# A minibinder against a Corynebacterium S1 family peptidase

The target was an S1 family peptidase from Corynebacterium.

Target sequence: MHPAVAGFDKHGNKVGITAAHCGGPGTPVASLDNTKAGRIGTVARIGYGDISVIKFNKDVQLTRNYGRVSINRLGGVIPATGQQICKTGISTGTSCGPMLAISGPMLVSHLCGSFGDSGAPVYTRGRLVGIVNGGLFNLPSCRTPLQGPLHAPTGGTAWSVIKADLDDNGGVGAGFRLP

Starting minibinder: NKKKKKEEEEKRDIEKRTEYLKQMMEAHENGDKEGFKKLAEENERELKKAPLKPDIFKIFSLMLLMIVAAFKKEFN

The two are predicted to dock like this:
């Protein structure tokens, strides 16, 4: 499992934010990219908006880079309908598409997202705006942009919702900032 | 339980909208241009009647618009 974004909290913890499929608090977390590292952290809690807050071990190195893309800003805007937004999986690459609407805690867009993209950062121009949850409405998933536009829209938990949850909780992840 | 009944009606309407989109996707994949157009017209008409929350209506309206626009580009 890979966190959608990594950084520090106000307590000095190394923190990852990802999708809520990792199990409950205390569940160990391992890197899919580096199986030799073993356990790299522990789920601290499940936040609302279907996100997991992970506390990393002190020896984990943090980065602003997600594949070939750097994320240098956290939120501060909500994408408008029609605005291009993108996601990048660590091993699945980058795809983009227009913002459609906000539905509850989710940004809903037509970017190409598949089952394996859960937890990926959603961003625009280096600014994190959300975290992928998956395809919506039980429509066929998008495996590649080359298959055309006839695929499920993608939902992602908005960063503004995640930030509010982290700060309101006050524990691991509060005051989240990029490394 | 008036709120719960409304939510069940909206869920049913979402399922109907989803089924129209699936049928349009199938028609497109099969090269059925006339079937695609007919389904798009039916979907648009039925969407206007559906008792959907504004955000859900907007998502389906924009999905329908984009799918129709893509069809025009592919079948010039």
């Amino acid at each position: 499992m890979h966190p959608a974004v990594a950084g520090f909290d106000k307590h000095g913890n190394k923190v990852g934010i990802t999708a809520a499929h990792c199990g409950g608090p205390g569940t160990p977390v391992a890197s899919l990219d580096n199986t030799k590292a073993g356990r790299i952290g522990t789920v601290a809690r499940i936040g609302y908006g279907d996100i997991s807050v992970i506390k990393f071990n002190k020896d984990v190195q943090l980065t602003r880079n997600y594949g070939r893309v750097s994320i240098n800003r956290l939120g501060g805007v909500i994408p408008a309908t029609g605005q291009q937004i993108c996601k990048t999986g660590i091993s699945t690459g980058t795809s983009c598409g227009p913002m459609l609407a906000i539905s509850g805690p989710m940004l809903v867009s037509h970017l190409c997202g598949s089952f394996g993209d859960s937890g990926a950062p959603v961003y625009t121009r280096g600014r994190l705006v959300g975290i992928v949850n998956g395809g919506l409405f039980n429509l066929p998933s998008c495996r590649t942009p080359l298959q055309g536009p006839l695929h499920a829209p993608t939902g992602g938990t908005a960063w503004s919702v995640i930030k509010a949850d982290l700060d309101d909780n006050g524990g691991v992840g509060a005051g989240f900032r990029l490394p | 339980n008036k709120k719960k009944k409304k939510e069940e009606e909206e869920k049913r309407d979402i399922e109907k909208r989803t089924e129209y989109l699936k049928q349009m996707m199938e028609a497109h994949e099969n090269g059925d241009k006339e079937g695609f157009k007919k389904l798009a017209e039916e979907n648009e008409r039925e969407l206007k009647k559906a008792p959907l929350k504004p955000d859900i209506f907007k998502i389906f309206s924009l999905m329908l618009l984009m799918i129709v626009a893509a069809f025009k580009k592919e079948f010039n």

All structures and binding effects described here were computed rather than measured.

## The binder's third helix

After A70F, the predicted interface with the target was far less stable than in the starting design. A70, on the binder's third helix, had rested against P149 in a target loop. With phenylalanine there, the binder could not be placed reliably, leaving no contacts to show what the ring had done.

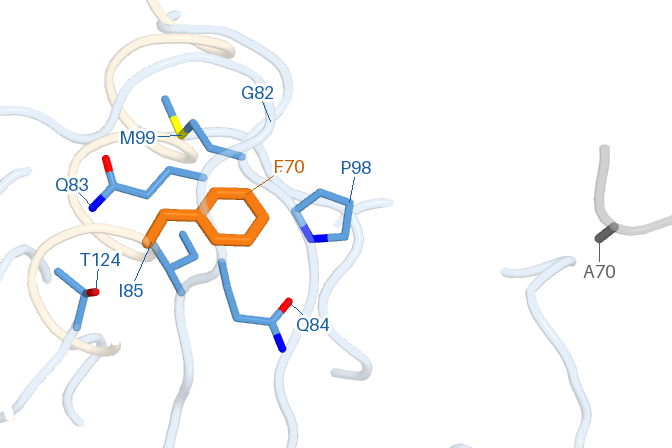
A70F laid onto the earlier design's pose near the target's Q83, I85 and P98, with the old side chain gray, the new one orange and target residues blue. Only one of the repeated predictions is pictured each time, with dashes for its possible hydrogen bonds; the text follows the consensus of the predictions, so the two can differ.

Pairing I56Y with K58V brought a steep decline in predicted affinity. I56 had only grazed the target's S103, whereas K58 had hydrogen-bonded to the target's T81 and lain against A101. The variant had no trustworthy pose, and the added ring could not be separated from the shortened side chain as a cause.

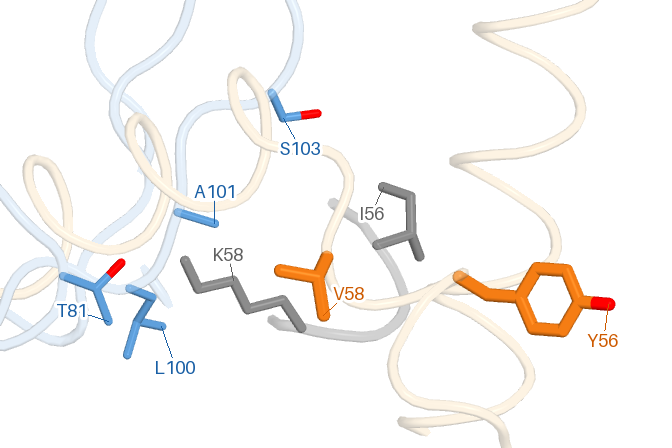
K58V and I56Y laid onto the earlier design's pose, with the target's T81, L100, A101 and S103.

The binder bearing I67F was predicted to engage the target much less tightly than the starting design. I67 had made a nonpolar contact with the target's L150, and the variant had no well-defined placement. Phenylalanine is also hydrophobic, so shape or size may have been the difficulty.

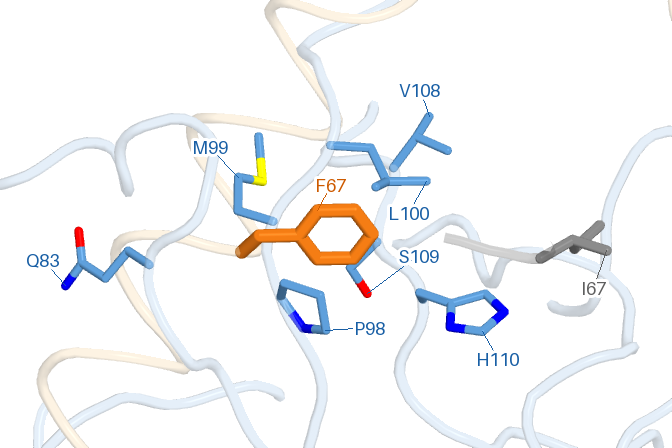
I67F laid onto the earlier design's pose, near the target's P98, L100, V108 and H110.

With K4L and E74V in place, the binder was expected to bind far worse. Both residues lay near the ends of the binder, in the first and third helices, and neither had touched the target steadily. No dependable pose emerged, a result the contacts did not explain.

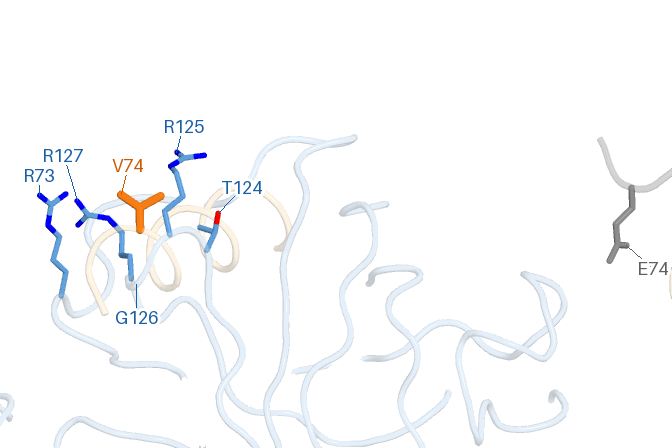
E74V laid onto the earlier design's pose, near the target's R73, T124, R125 and R127.

M63I appeared highly detrimental to predicted binding. M63 had reached from the third helix to the target's L100, H110 and P153, and with isoleucine the pose became uncertain. Methionine is long and flexible, and a shorter side chain branched near the backbone probably could not span that surface.

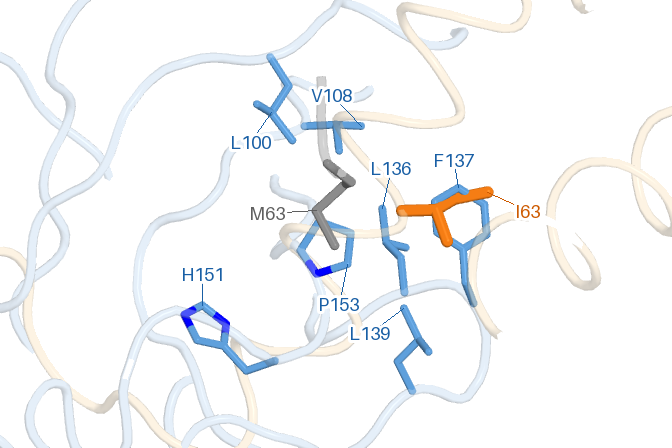
M63I laid onto the earlier design's pose, among the target's L100, V108, F137, H151 and P153.

## The first helix and the target's L150

The variant combining H28M and M63T looked, in the prediction, like a much worse binder than the starting design. H28, on the first helix, had leaned on the target's L150, and the variant could not be positioned with confidence. Threonine is short and beta-branched, so the result echoed M63I, although H28M may have contributed.

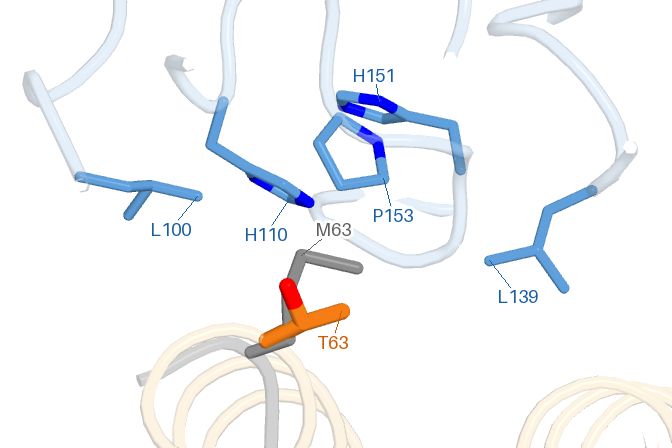
M63T with the target's L100, H110, L139, H151 and P153.

After H28F, the modelled interface was far more stable. F28 met the target's L150 just as the histidine had, and the neighboring binder residue E29 now lay against that leucine too. The likely explanation was that phenylalanine kept a flat ring while shedding the polar nitrogens, which are costly to bury against a hydrocarbon side chain. This became the best design so far, and H28F was carried forward.

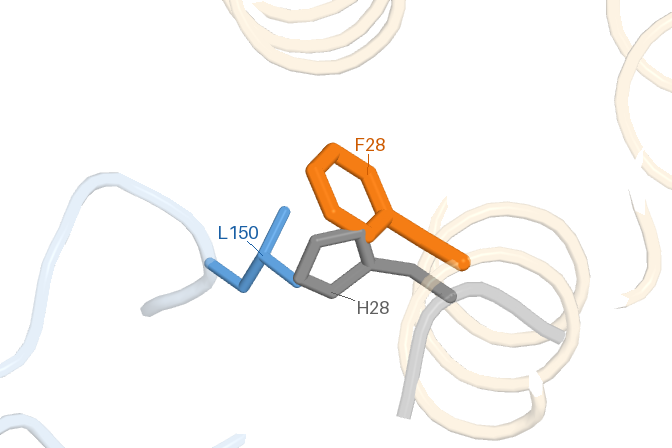
H28F beside the target's L150.

E29A produced no real departure in predicted affinity from the best design so far. Alanine only brushed the target's L150, where the glutamate had packed against it. That contact therefore seemed to be worth little, and the mutation was not kept.

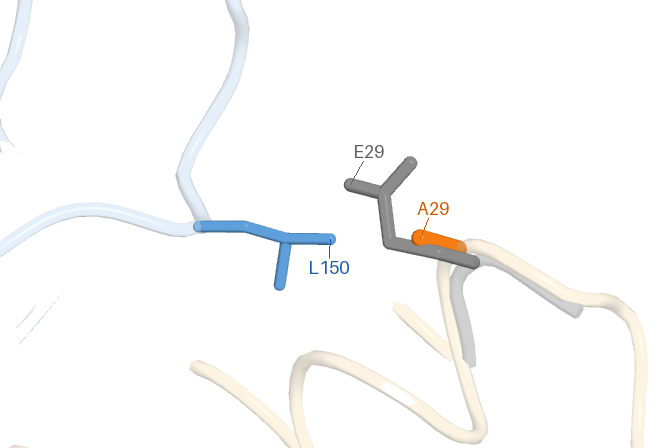
E29A beside the target's L150.

## The target's strand from L100 to S103

The binder bearing D55M and I67F was predicted to hold the target far less tightly than the best design so far. M55, on the third helix, spread over the target's A101, I102 and S103 but lacked the aspartate's hydrogen bond to S103. F67 touched the target's L150, as isoleucine had. Elsewhere, the binder's M25 parted from the target's H151, E29 from L150, and K58 from A101. Wider nonpolar contact at position 55 did not rescue the variant, but I67F had already fared badly alone, so the missing hydrogen bond could not be singled out.

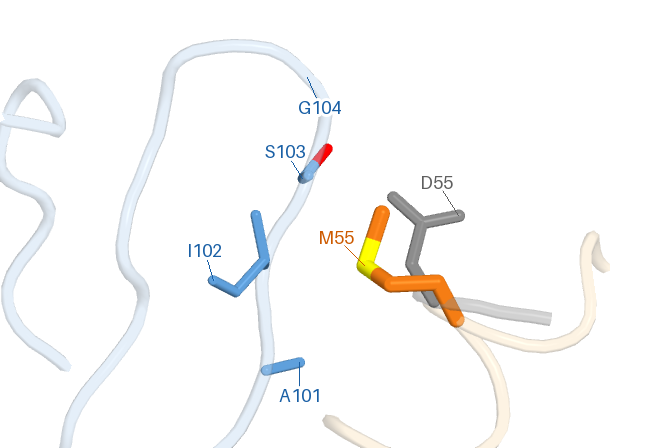
D55M with the target's A101, I102, S103 and G104.

With K58S and L62G together, the computed binding was much worse, and no reliable pose remained. K58 had reached the target's T81 and A101, while L62 had covered its L100. Both mutations stripped away nonpolar surface, and glycine also tends to destabilize a helix, so either could have been responsible.

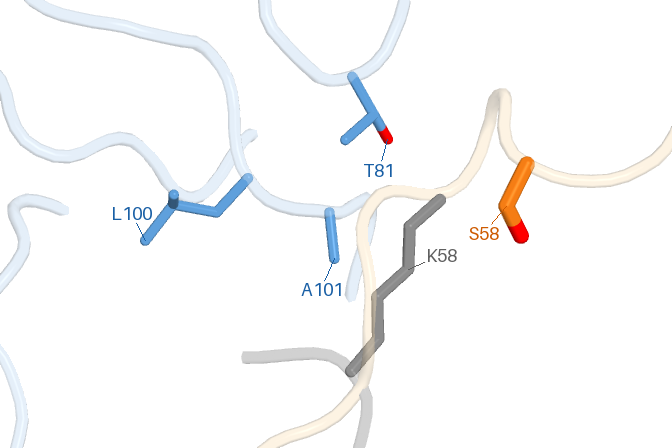
K58S laid onto the earlier design's pose, with the target's T81, L100 and A101.

F57R with K58L appeared inconsequential for predicted binding. Binder position 57 made no steady target contact as either phenylalanine or arginine. L58 stayed against the target's A101 but gave up the lysine's contact and hydrogen bond with T81. In this pairing, the hydrogen bond seemed dispensable, perhaps because leucine could stand in for the lysine's aliphatic stem. Neither mutation was retained.

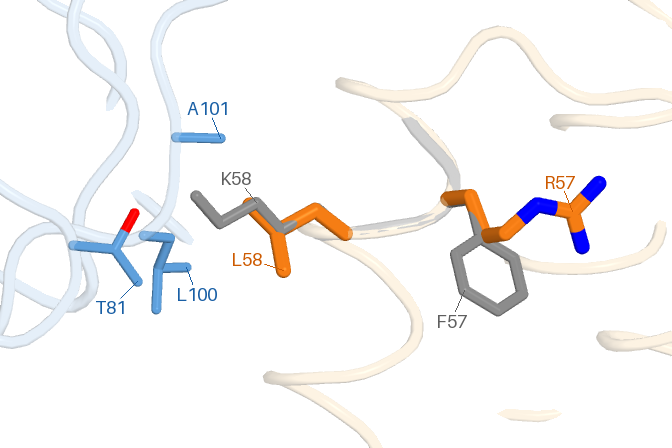
K58L and F57R with the target's T81, L100 and A101.

## The target's loops around L139 and P149

The L21A variant was predicted to be a far worse binder than the best design so far. L21 had extended from the first helix onto the target's L139, and with alanine the binder had no convincing placement. A methyl group presumably could not replace that leucine-to-leucine packing.

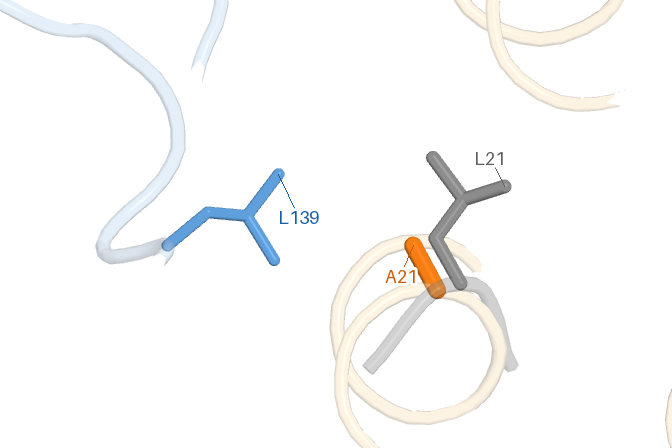
L21A beside the target's L139.

After T18S and A70F, the predicted interface was more stable than in the best design so far. On the first helix, T18 had lain against the target's N138 and L139, whereas S18 sat against F137 and hydrogen-bonded to its backbone. Losing the threonine methyl may have let the hydroxyl approach the main chain. On the third helix, F70 stretched along the target's Q147, G148, P149 and L150, where alanine had reached only P149.

The surrounding contacts shifted as well. The binder's I59 picked up the target's L100, M66 moved from L100 to P149, I67 gained P149, and E29 left L150. A70F alone had fared very badly in the starting design, so its effect seemed to depend on its company, here S18 and F28. Neither new mutation could be credited separately, and both joined H28F in the best design so far.

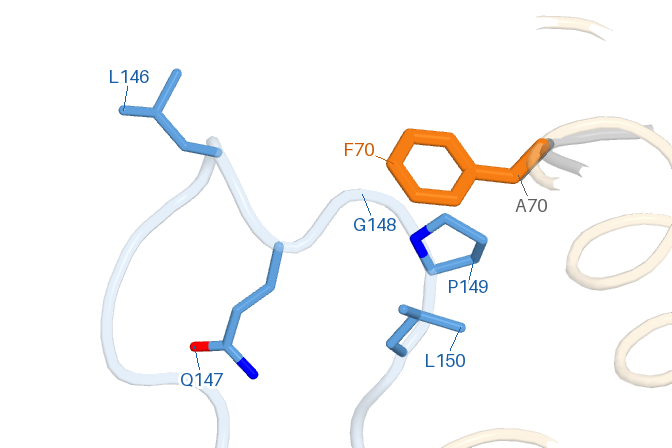
A70F with the target's L146, Q147, G148, P149 and L150.

## Around the target's S103 and F137

D55Y caused a large decline in predicted affinity from the best design so far. D55 had hydrogen-bonded to the target's S103, and the tyrosine variant had no dependable pose. Taken with the D55M variant, this suggested that a compact hydrogen-bond acceptor suited the site better than a larger side chain.

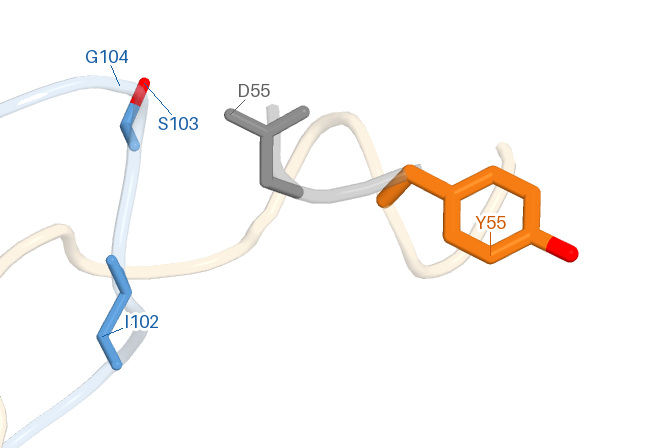
D55Y laid onto the earlier design's pose, with the target's I102, S103 and G104.

The binder bearing I56D was expected to engage the target much less tightly. I56 had merely skimmed the target's S103, yet the variant could not be placed reliably. So slight a contact did not explain the loss, though a second carboxylate beside the binder's D55 might have disturbed the helix.

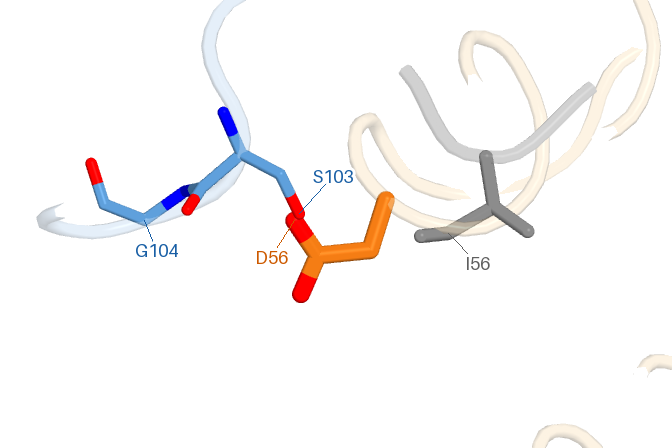
I56D laid onto the earlier design's pose, near the target's S103 and G104.

With S18V and F28N in place, the binder was predicted to bind far worse, and its pose was unresolved. Valine had no hydroxyl for the hydrogen bond to the target's F137 backbone, and asparagine put a small polar amide where a ring had met the target's L150. Both changes were plausible causes, and this variant could not distinguish them.

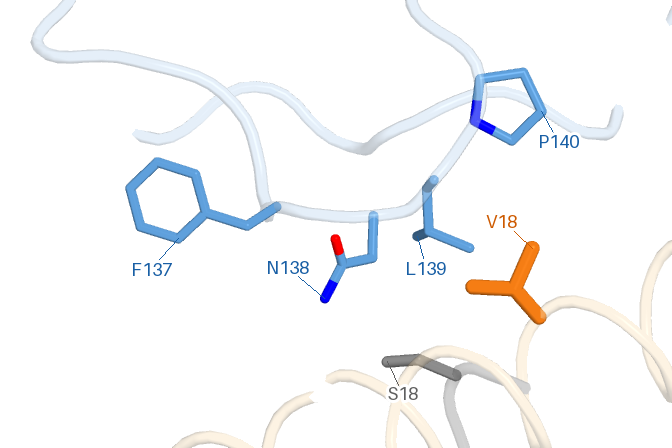
S18V with the target's F137, N138, L139 and P140.

K58Y appeared strongly detrimental to modelled binding. The lysine's contacts with the target's T81 and A101 gave way to no clear pose at all. Since leucine had been tolerated there alongside F57R, the bulk and rigidity of the ring seemed a likelier cause than the lost hydrogen bond.

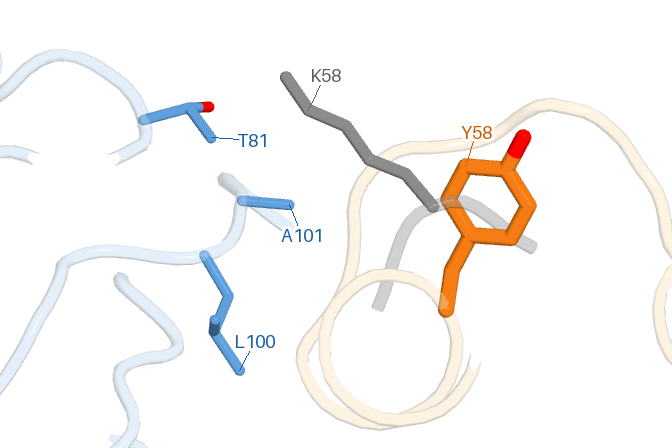
K58Y laid onto the earlier design's pose, with the target's T81, L100 and A101.

The F60V variant looked like a much worse binder in the prediction. F60, on the third helix, had packed its ring against the target's F137, and the valine variant had no secure placement. Valine was probably too short to preserve that aromatic contact.

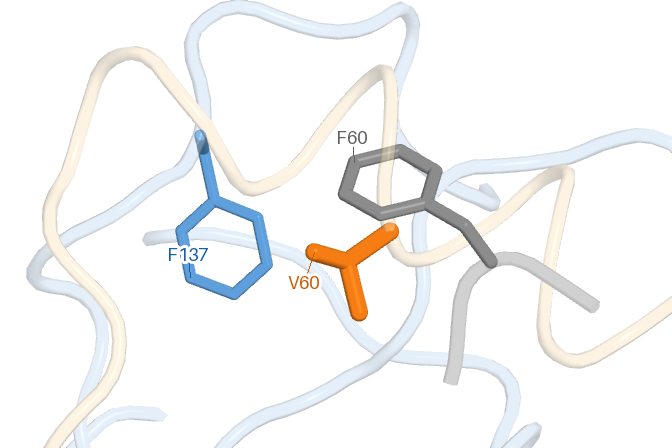
F60V beside the target's F137.

## The complex as a whole

The best design overall carried T18S, H28F and A70F. It was predicted to bind far better than the starting design, and its interface was modelled with confidence.

Final sequence: NKKKKKEEEEKRDIEKRSEYLKQMMEAFENGDKEGFKKLAEENERELKKAPLKPDIFKIFSLMLLMIVAFFKKEFN

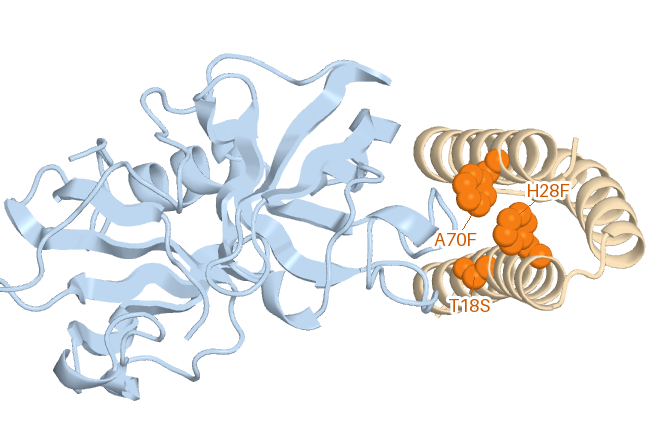
The whole final complex, with the target pale blue, the binder pale orange and the side chains that differ from the start as orange spheres.

## What this target wants from a binder

The predictions favored a largely hydrophobic face built from the binder's first and third helices. They called for phenylalanine at 28 against the target's L150, leucine at 21 against L139, phenylalanine at 60 against F137, and a long, flexible methionine at 63 against H110 and P153. Isoleucine was preferred to phenylalanine at 67, beside the target's P149 and L150. The binder's I14, M25, I59, L62 and M66 completed the nonpolar face, though none was tested alone.

Among polar contacts, the predictions favored aspartate at 55 for the target's S103. Serine at 18, bonded to the target's F137 backbone, and phenylalanine at 70, along its Q147 to L150, were favored as a pair in a binder already carrying F28. Position 58 accepted lysine or, alongside F57R, leucine against the target's A101, and position 29 mattered little.

The predictions argued against shortening the side chains at binder positions 21, 60 or 63, placing tyrosine at 55 or 58, and putting aspartate at 56. They also cautioned against assuming that residues with little target contact were free to change, or that a mutation would behave the same way in every background.